User: The target is the HTH-type transcriptional regulator HmrR from Pseudoalteromonas.

Target sequence: MFIGEFSKRVGTTTKTVRYYEAIGLLPEAKRQGRYRVYDERYIETVKQIRLAQSLGFSLNQIKQLCQGANINYGLPKHVLLTALSEREAQLKTQIAKCQQQLNDIKNFNLLLENSNCA

Starting binder: DPLHFTEGEQMAFYGMVFLSAQAMREDDFIRYLRGLLRLAERLGSRSFARMVARGTEIVTDIAADDEEEPPDEEYLRLLRDVLRRARRAAN

Backbone model:
Amino acid sequence: MFIGEFSKRVGTTTKTVRYYEAIGLLPEAKRQGRYRVYDERYIETVKQIRLAQSLGFSLNQIKQLCQGANINYGLPKHVLLTALSEREAQLKTQIAKCQQQLNDIKNFNLLLENSNCA
Amino acid sequence: DPLHFTEGEQMAFYGMVFLSAQAMREDDFIRYLRGLLRLAERLGSRSFARMVARGTEIVTDIAADDEEEPPDEEYLRLLRDVLRRARRAAN
């Protein structure tokens, strides 16, 4: 399919698709005349790349996860599951840290309110 | 060469150049690239010059072969000029 339809199907811009191609996340597009043609099987892979980016993975991290993978089948499942588990643990730690800071603010406010301060 | 860049740092740099090209007016983007080139030349860093060249090449190729919008010829000329100079600085 042409780049316009492909980009629409994956939910991004044609320039972003061209960028993914330039950095090696997608293979070089085949040509039909002057127009780029993309295999429909790449749609799911690009959607996975975009989902990974939204979860905080850099494109370099995603590229490394793709090494040796068949782009027609997306990222290797076991590699994805490990990376997602690590990201989830990082996020849970950040949430716990933020919650502790909120609790500390509450406690400090209470101390200030109850102070007979000299 | 005073600077060394990991693959991750190079990729982050290319992404920043690409996003800047999308976000900035063309004349502002050319000034941005020229600023990066001057910095590479001032530092004497062939590694940084290579990154400027690659980042410029990516955005130039995207602009030059845009199927939806004809390229602005003056913009392409300026991009190609920066690319040529960045490649020279990388040698």
């Amino acid at each position: 399919m042409f780049i316009g339809e492909f980009s629409k199907r994956v939910g991004t811009t044609t320039k972003t698709v061209r960028y993914y191609e330039a950095i090696g996340l997608l293979p070089e597009a085949k040509r039909q005349g002057r127009y780029r043609v993309y295999d429909e099987r790449y749609i799911e892979t690009v959607k996975q790349i975009r989902l990974a980016q939204s979860l905080g993975f850099s494109l370099n991290q995603i590229k490394q996860l793709c090494q040796g993978a068949n782009i027609n089948y997306g990222l290797p499942k076991h590699v994805l599951l490990t990376a997602l588990s690590e990201r989830e643990a990082q996020l849970k730690t950040q949430i716990a840290k933020c919650q502790q800071q909120l609790n500390d603010i509450k406690n400090f406010n209470l101390l200030l309110e109850n102070s007979n301060c000299a | 060469d005073p600077l060394h860049f990991t693959e991750g740092e190079q990729m982050a740099f290319y992404g920043m150049v690409f996003l800047s090209a999308q976000a900035m007016r063309e004349d502002d983007f050319i000034r941005y690239l020229r600023g990066l080139l001057r910095l590479a030349e001032r530092l004497g860093s062939r590694s940084f010059a290579r990154m400027v060249a690659r980042g410029t090449e990516i955005v130039t190729d995207i602009a030059a072969d845009d199927e939806e919008e004809p390229p602005d010829e003056e913009y392409l000329r300026l991009l190609r000029d920066v690319l040529r100079r960045a490649r020279r600085a990388a040698n």

Advisor: All structures and binding effects here are computational predictions, not experimental measurements.

User: Suppose the binder has F to P at position 18 and R to K at position 54. F18, in helix 1, lies against the target's K15 and Y19, and R54, in helix 3, hydrogen-bonds to the backbone of the target's A22. Is it predicted to become a poorer binder?

Advisor: Yes, a far poorer one, with no reliable placement on the target. Proline removes an aromatic ring and probably distorts the helix, though the lysine may contribute too. The starting binder remains the working design.

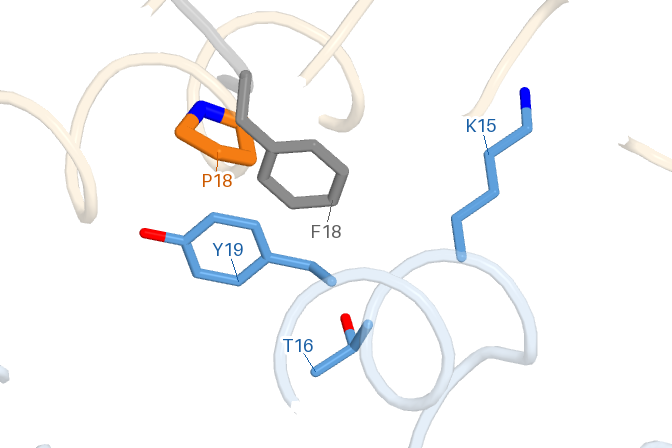
F to P at binder position 18 near the target's K15, T16 and Y19, with the old side chain gray, the new one orange and target residues blue. Throughout, dashed lines are the polar contacts of just the one model drawn; only those that persist from model to model count as bonds in the text.

User: The binder's Q22 grazes the target's K15, and its loop residue E67 rests on the target's Y35. Are Q to E at position 22 and E to K at position 67 likely to reinforce the interaction?

Advisor: No, they likely undermine it, so neither is kept. E22 forms a salt bridge with the target's K15, but K67 finds no lasting contact. The binder's D61 and D65 lose backbone hydrogen bonds to the target's R18, although D65 gains a salt bridge there. Lysine may be unwelcome near the target's R31 and R36.

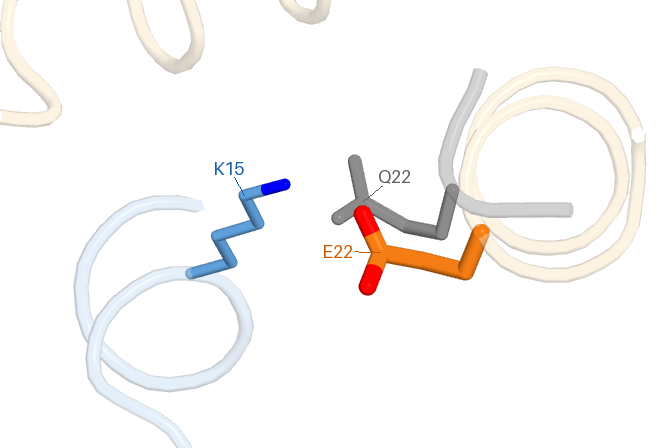
Q to E at binder position 22, with the target's K15.

User: Take G to T at position 15 and E to P at position 67. The binder's G15, in helix 1, has a backbone hydrogen bond to the target's Y19, and E67 touches the target's Y35. Is this a weaker or stronger predicted partner?

Advisor: Apparently neither, and the working design stands. T15 keeps that bond and adds another to the same tyrosine, while P67 lets go of the target. Either both changes matter little or they cancel.

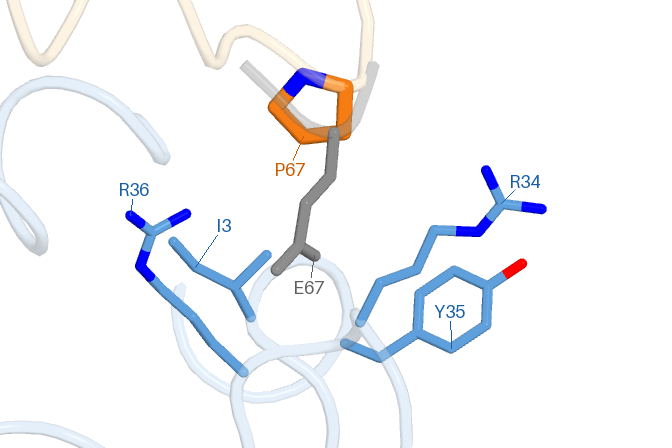
E to P at binder position 67, with the target's I3, R34, Y35 and R36.

User: What affinity change is expected from F to Y at position 18 and E to Q at position 67? The old residues meet the target's K15 and Y19, and its Y35, respectively.

Advisor: A decrease, and the mutant is dropped. Its placement is too uncertain to read contacts from. The added hydroxyl may fit poorly, or the lost negative charge may matter.

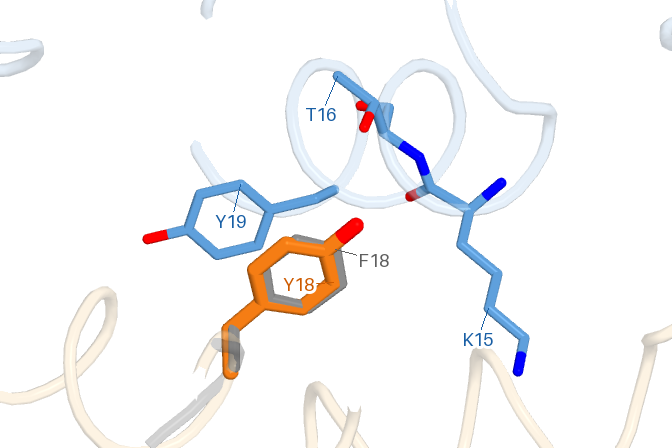
F to Y at binder position 18, with the target's K15, T16 and Y19.

User: The binder's Y14, in helix 1, only brushes the target's Y19. Is Y to A at position 14 predicted to improve on the working design?

Advisor: No, it is roughly equal and is not adopted. A14 still brushes that tyrosine, and the binder's M11, F18 and E67 pick up the target's K63, T16 and R36, respectively. The ring at position 14 seems dispensable.

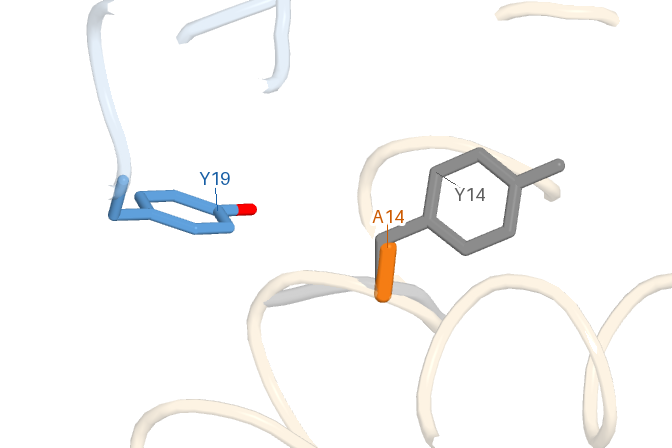
Y to A at binder position 14, with the target's Y19.

User: The binder's M11, in helix 1, nestles against the target's I23, L59 and N60, and E67 against its Y35. Do M to Y at position 11 and E to R at position 67 improve predicted binding?

Advisor: No, they make it much worse in the prediction, leaving no credible complex, and are discarded. A rigid ring may not fit where flexible methionine does, and arginine brings positive charge toward the target's own arginines. Either could be responsible.

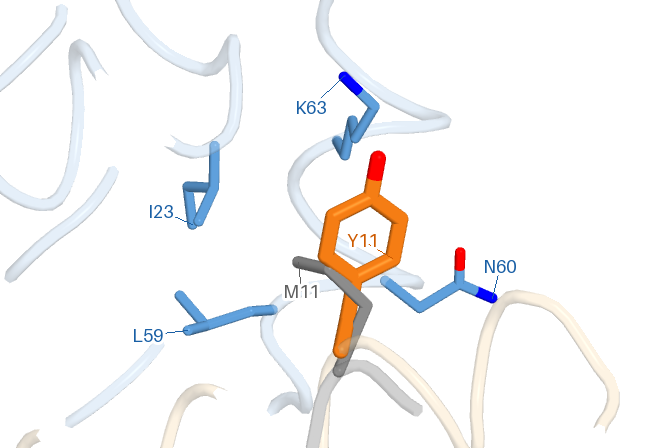
M to Y at binder position 11, with the target's I23, L59, N60 and K63.

User: Suppose the only substitution is G to Y at position 15, where glycine offers just its backbone hydrogen bond to the target's Y19. Is the binder predicted to be poorer?

Advisor: No, better, and this becomes the working design. Y15 retains the bond and lays its ring against the target's Y19 and L59, probably covering hydrophobic surface that glycine leaves bare. The binder's F18 also reaches the target's T16, and E67 the target's R36.

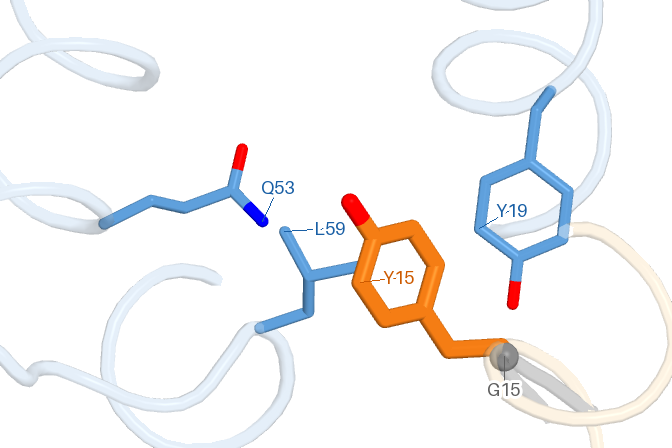
G to Y at binder position 15, with the target's Y19, Q53 and L59.

User: The binder's Q22 now rests on the target's K15, while A63, in helix 3, has no stable contact. Are Q to E at position 22 and A to W at position 63 likely to reinforce the interaction?

Advisor: Yes, likely reinforced, and both enter the working design. E22 and W63 each lie against the target's K15, and the binder's D66 gains a salt bridge to it. An aromatic ring suits lysine's hydrocarbon stem and acids suit its charged tip, but the credit cannot be divided between the substitutions.

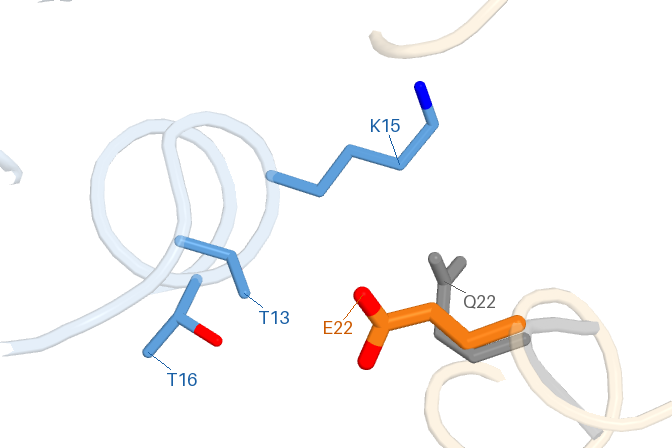
Q to E at binder position 22, with the target's T13, K15 and T16.

User: Consider E to I at position 7 and F to H at position 18. The binder's E7, in helix 1, skims the target's N60 and Q64, and F18 covers its K15, T16 and Y19. Is this mutant predicted to be a weaker or stronger partner?

Advisor: Weaker, it appears, so it is set aside. I7 only skims the target's N60, and H18 keeps the target's K15 and Y19 but loses T16. The binder's E22 gains hydrogen bonds to the target's T13 and T16, evidently not enough to compensate. The smaller, more polar ring may fill the site less well, though the isoleucine could share the blame.

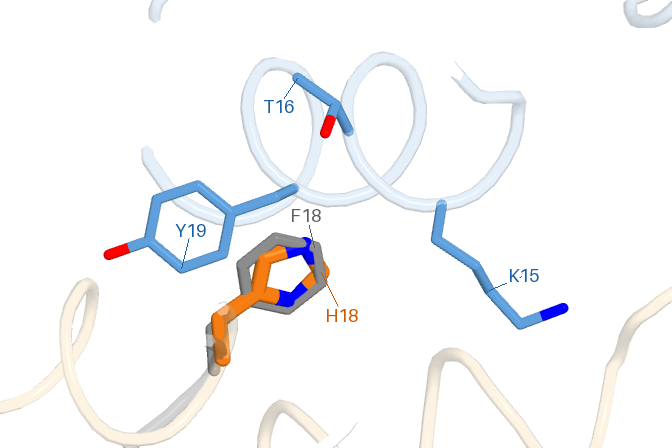
F to H at binder position 18, with the target's K15, T16 and Y19.

User: The binder's Y15 lies on the target's Y19 and L59, now with hydrogen bonds to both Y19 and Q53, and D66 pairs with the target's K15. What affinity change is expected from Y to I at position 15 and D to E at position 66?

Advisor: A large decrease, with no dependable bound arrangement, so the working design stays. Branched isoleucine probably cannot reproduce the flat ring's fit, and the longer acid may disturb the salt bridge.

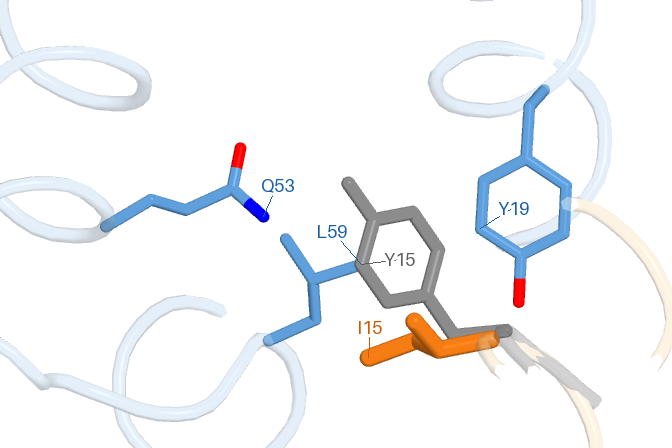
Y to I at binder position 15, laid onto the earlier design's pose, with the target's Y19, Q53 and L59.

User: Is Y to S at position 15 with W to A at position 63 a predicted improvement? The tyrosine meets the target's Y19, Q53 and L59, and the tryptophan its K15.

Advisor: No, a step backward, and both rings stay. S15 hydrogen-bonds to the target's Y19 but loses L59 and Q53, and A63 holds nothing. The salt bridge to the target's K15 passes from the binder's D66 to E22, and the binder's I58 gains the target's A22. Polar contacts seem a poor replacement for the surface the rings bury.

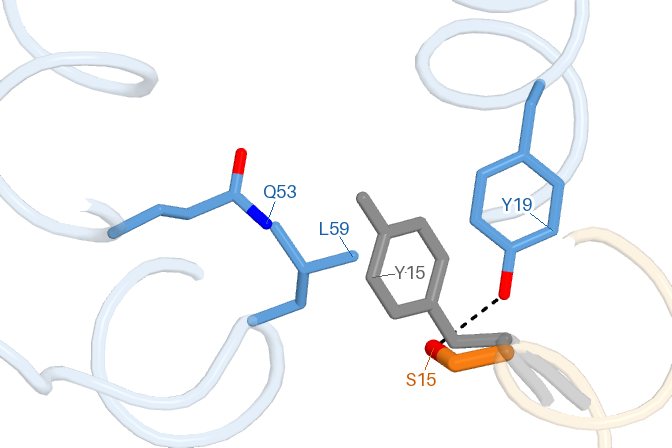
Y to S at binder position 15, with the target's Y19, Q53 and L59.

User: In helix 1, G8 hardly reaches the target's N60, and Y14 hardly reaches its Y19. Do G to A at position 8 and Y to E at position 14 improve predicted binding?

Advisor: Yes, the prediction improves, and the working design takes both. A8 settles against the target's N60, while E14 stays marginal. The binder's M11 trades the target's I23 for K63. Alanine may fill a small gap and steady the helix, but a contribution from the glutamate cannot be excluded.

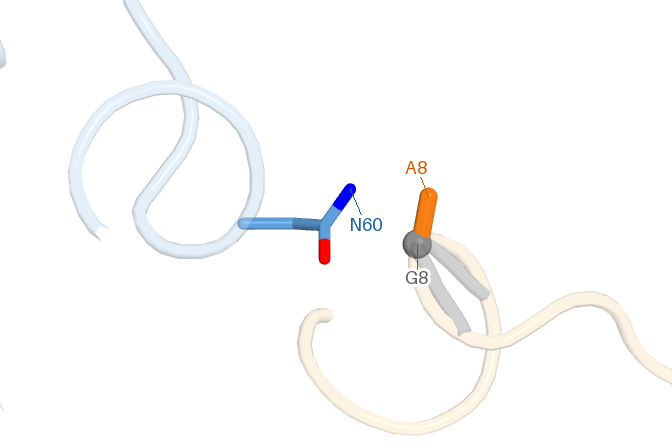
G to A at binder position 8, with the target's N60.

User: Suppose we have E to R at position 26, in helix 2, and V to I at position 52, in helix 3. Neither old residue engages the target. Is the binder predicted to be poorer?

Advisor: No, about as good as before, and neither is retained. The new residues also stay clear of the target, which probably explains why even a charge reversal is tolerated.

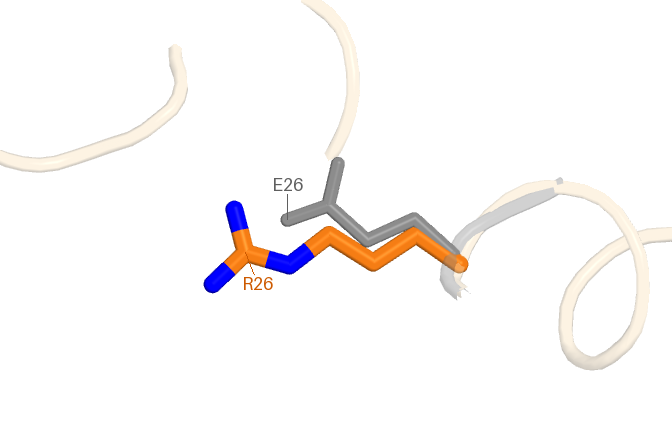
E to R at binder position 26, with no target residue close enough to draw.

User: Is the interaction likely to be reinforced by S to A at position 47 with V to I at position 52? Both are helix 3 sites without stable target contacts.

Advisor: No, it is likely left as is, and so is the working design. Neither new side chain reaches the target.

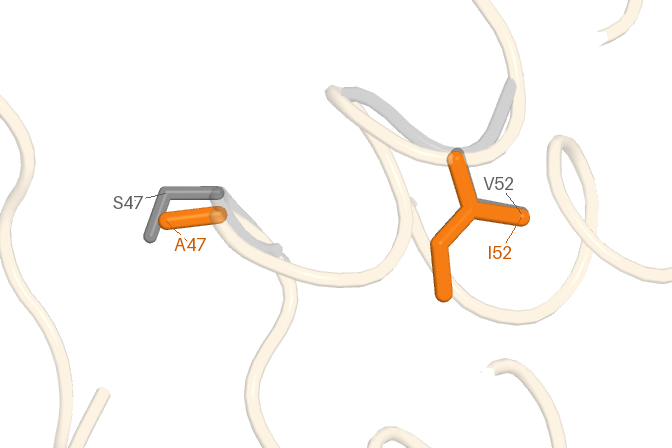
S to A at binder position 47 and V to I at position 52, with no target residue close enough to draw.

User: F48, in helix 3, also lacks a lasting target contact. Does F to L at position 48 give a weaker or stronger predicted partner?

Advisor: Apparently neither, so phenylalanine stays. Leucine makes no contact either and presumably serves the fold about equally well.

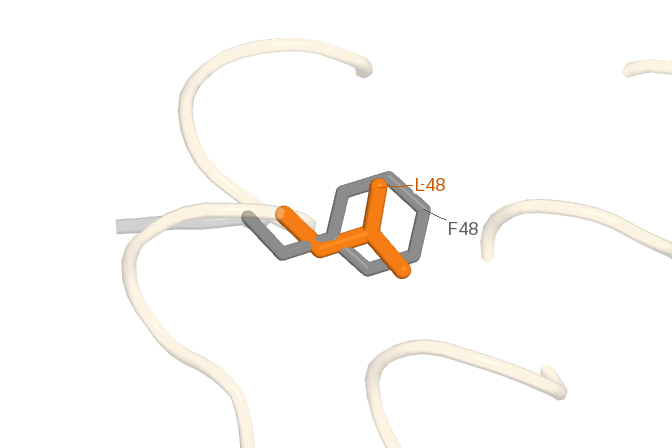
F to L at binder position 48, with no target residue close enough to draw.

User: What affinity change is expected from F to N at position 18 and W to F at position 63? Both old rings touch the target's K15, and F18 also meets its T16 and Y19.

Advisor: A large decrease, with no trustworthy placement, and the mutant is rejected. Small, polar asparagine probably forfeits the packing at position 18, and the smaller ring at 63 may add to the loss.

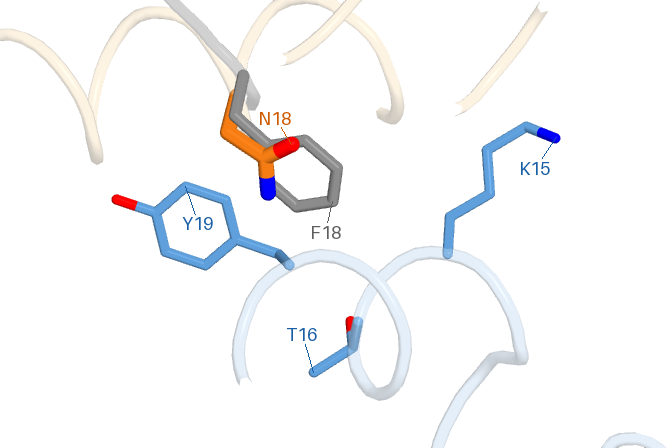
F to N at binder position 18, with the target's K15, T16 and Y19.

User: Which design is best overall, and what does this target want?

Advisor: The best carries G to A at position 8, Y to E at 14, G to Y at 15, Q to E at 22 and A to W at 63. It is predicted to bind far better than the start, with a confidently modelled interface.

Final binder: DPLHFTEAEQMAFEYMVFLSAEAMREDDFIRYLRGLLRLAERLGSRSFARMVARGTEIVTDIWADDEEEPPDEEYLRLLRDVLRRARRAAN

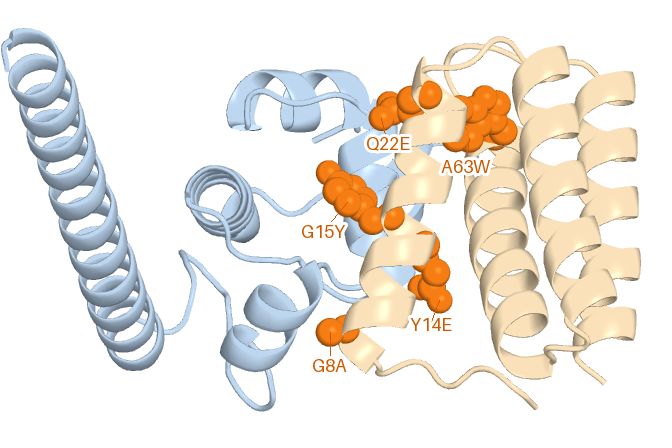
The final complex, with the target pale blue, the binder pale orange and side chains that differ from the start as orange spheres.

The predictions favor hydrophobic cover for the target's Y19 and L59. Tyrosine at binder position 15 is the only gain shown in isolation. It is joined by F18, I58 and I62 on the target's Y19, and by flexible M11 and small A8 around the target's N60. They also favor surrounding the target's K15 with the binder's rings F18 and W63 and acids E22 and D66, while the binder's D65 and E67 pair with the target's R36, and D65 with R31 too.

They argue against replacing the binder's F18, putting tyrosine at 11, putting isoleucine or serine at 15, or placing positive charge at 67, although each of these comes with a second substitution. The changes tried at binder positions 26, 47, 48 and 52, away from the interface, offer no predicted benefit.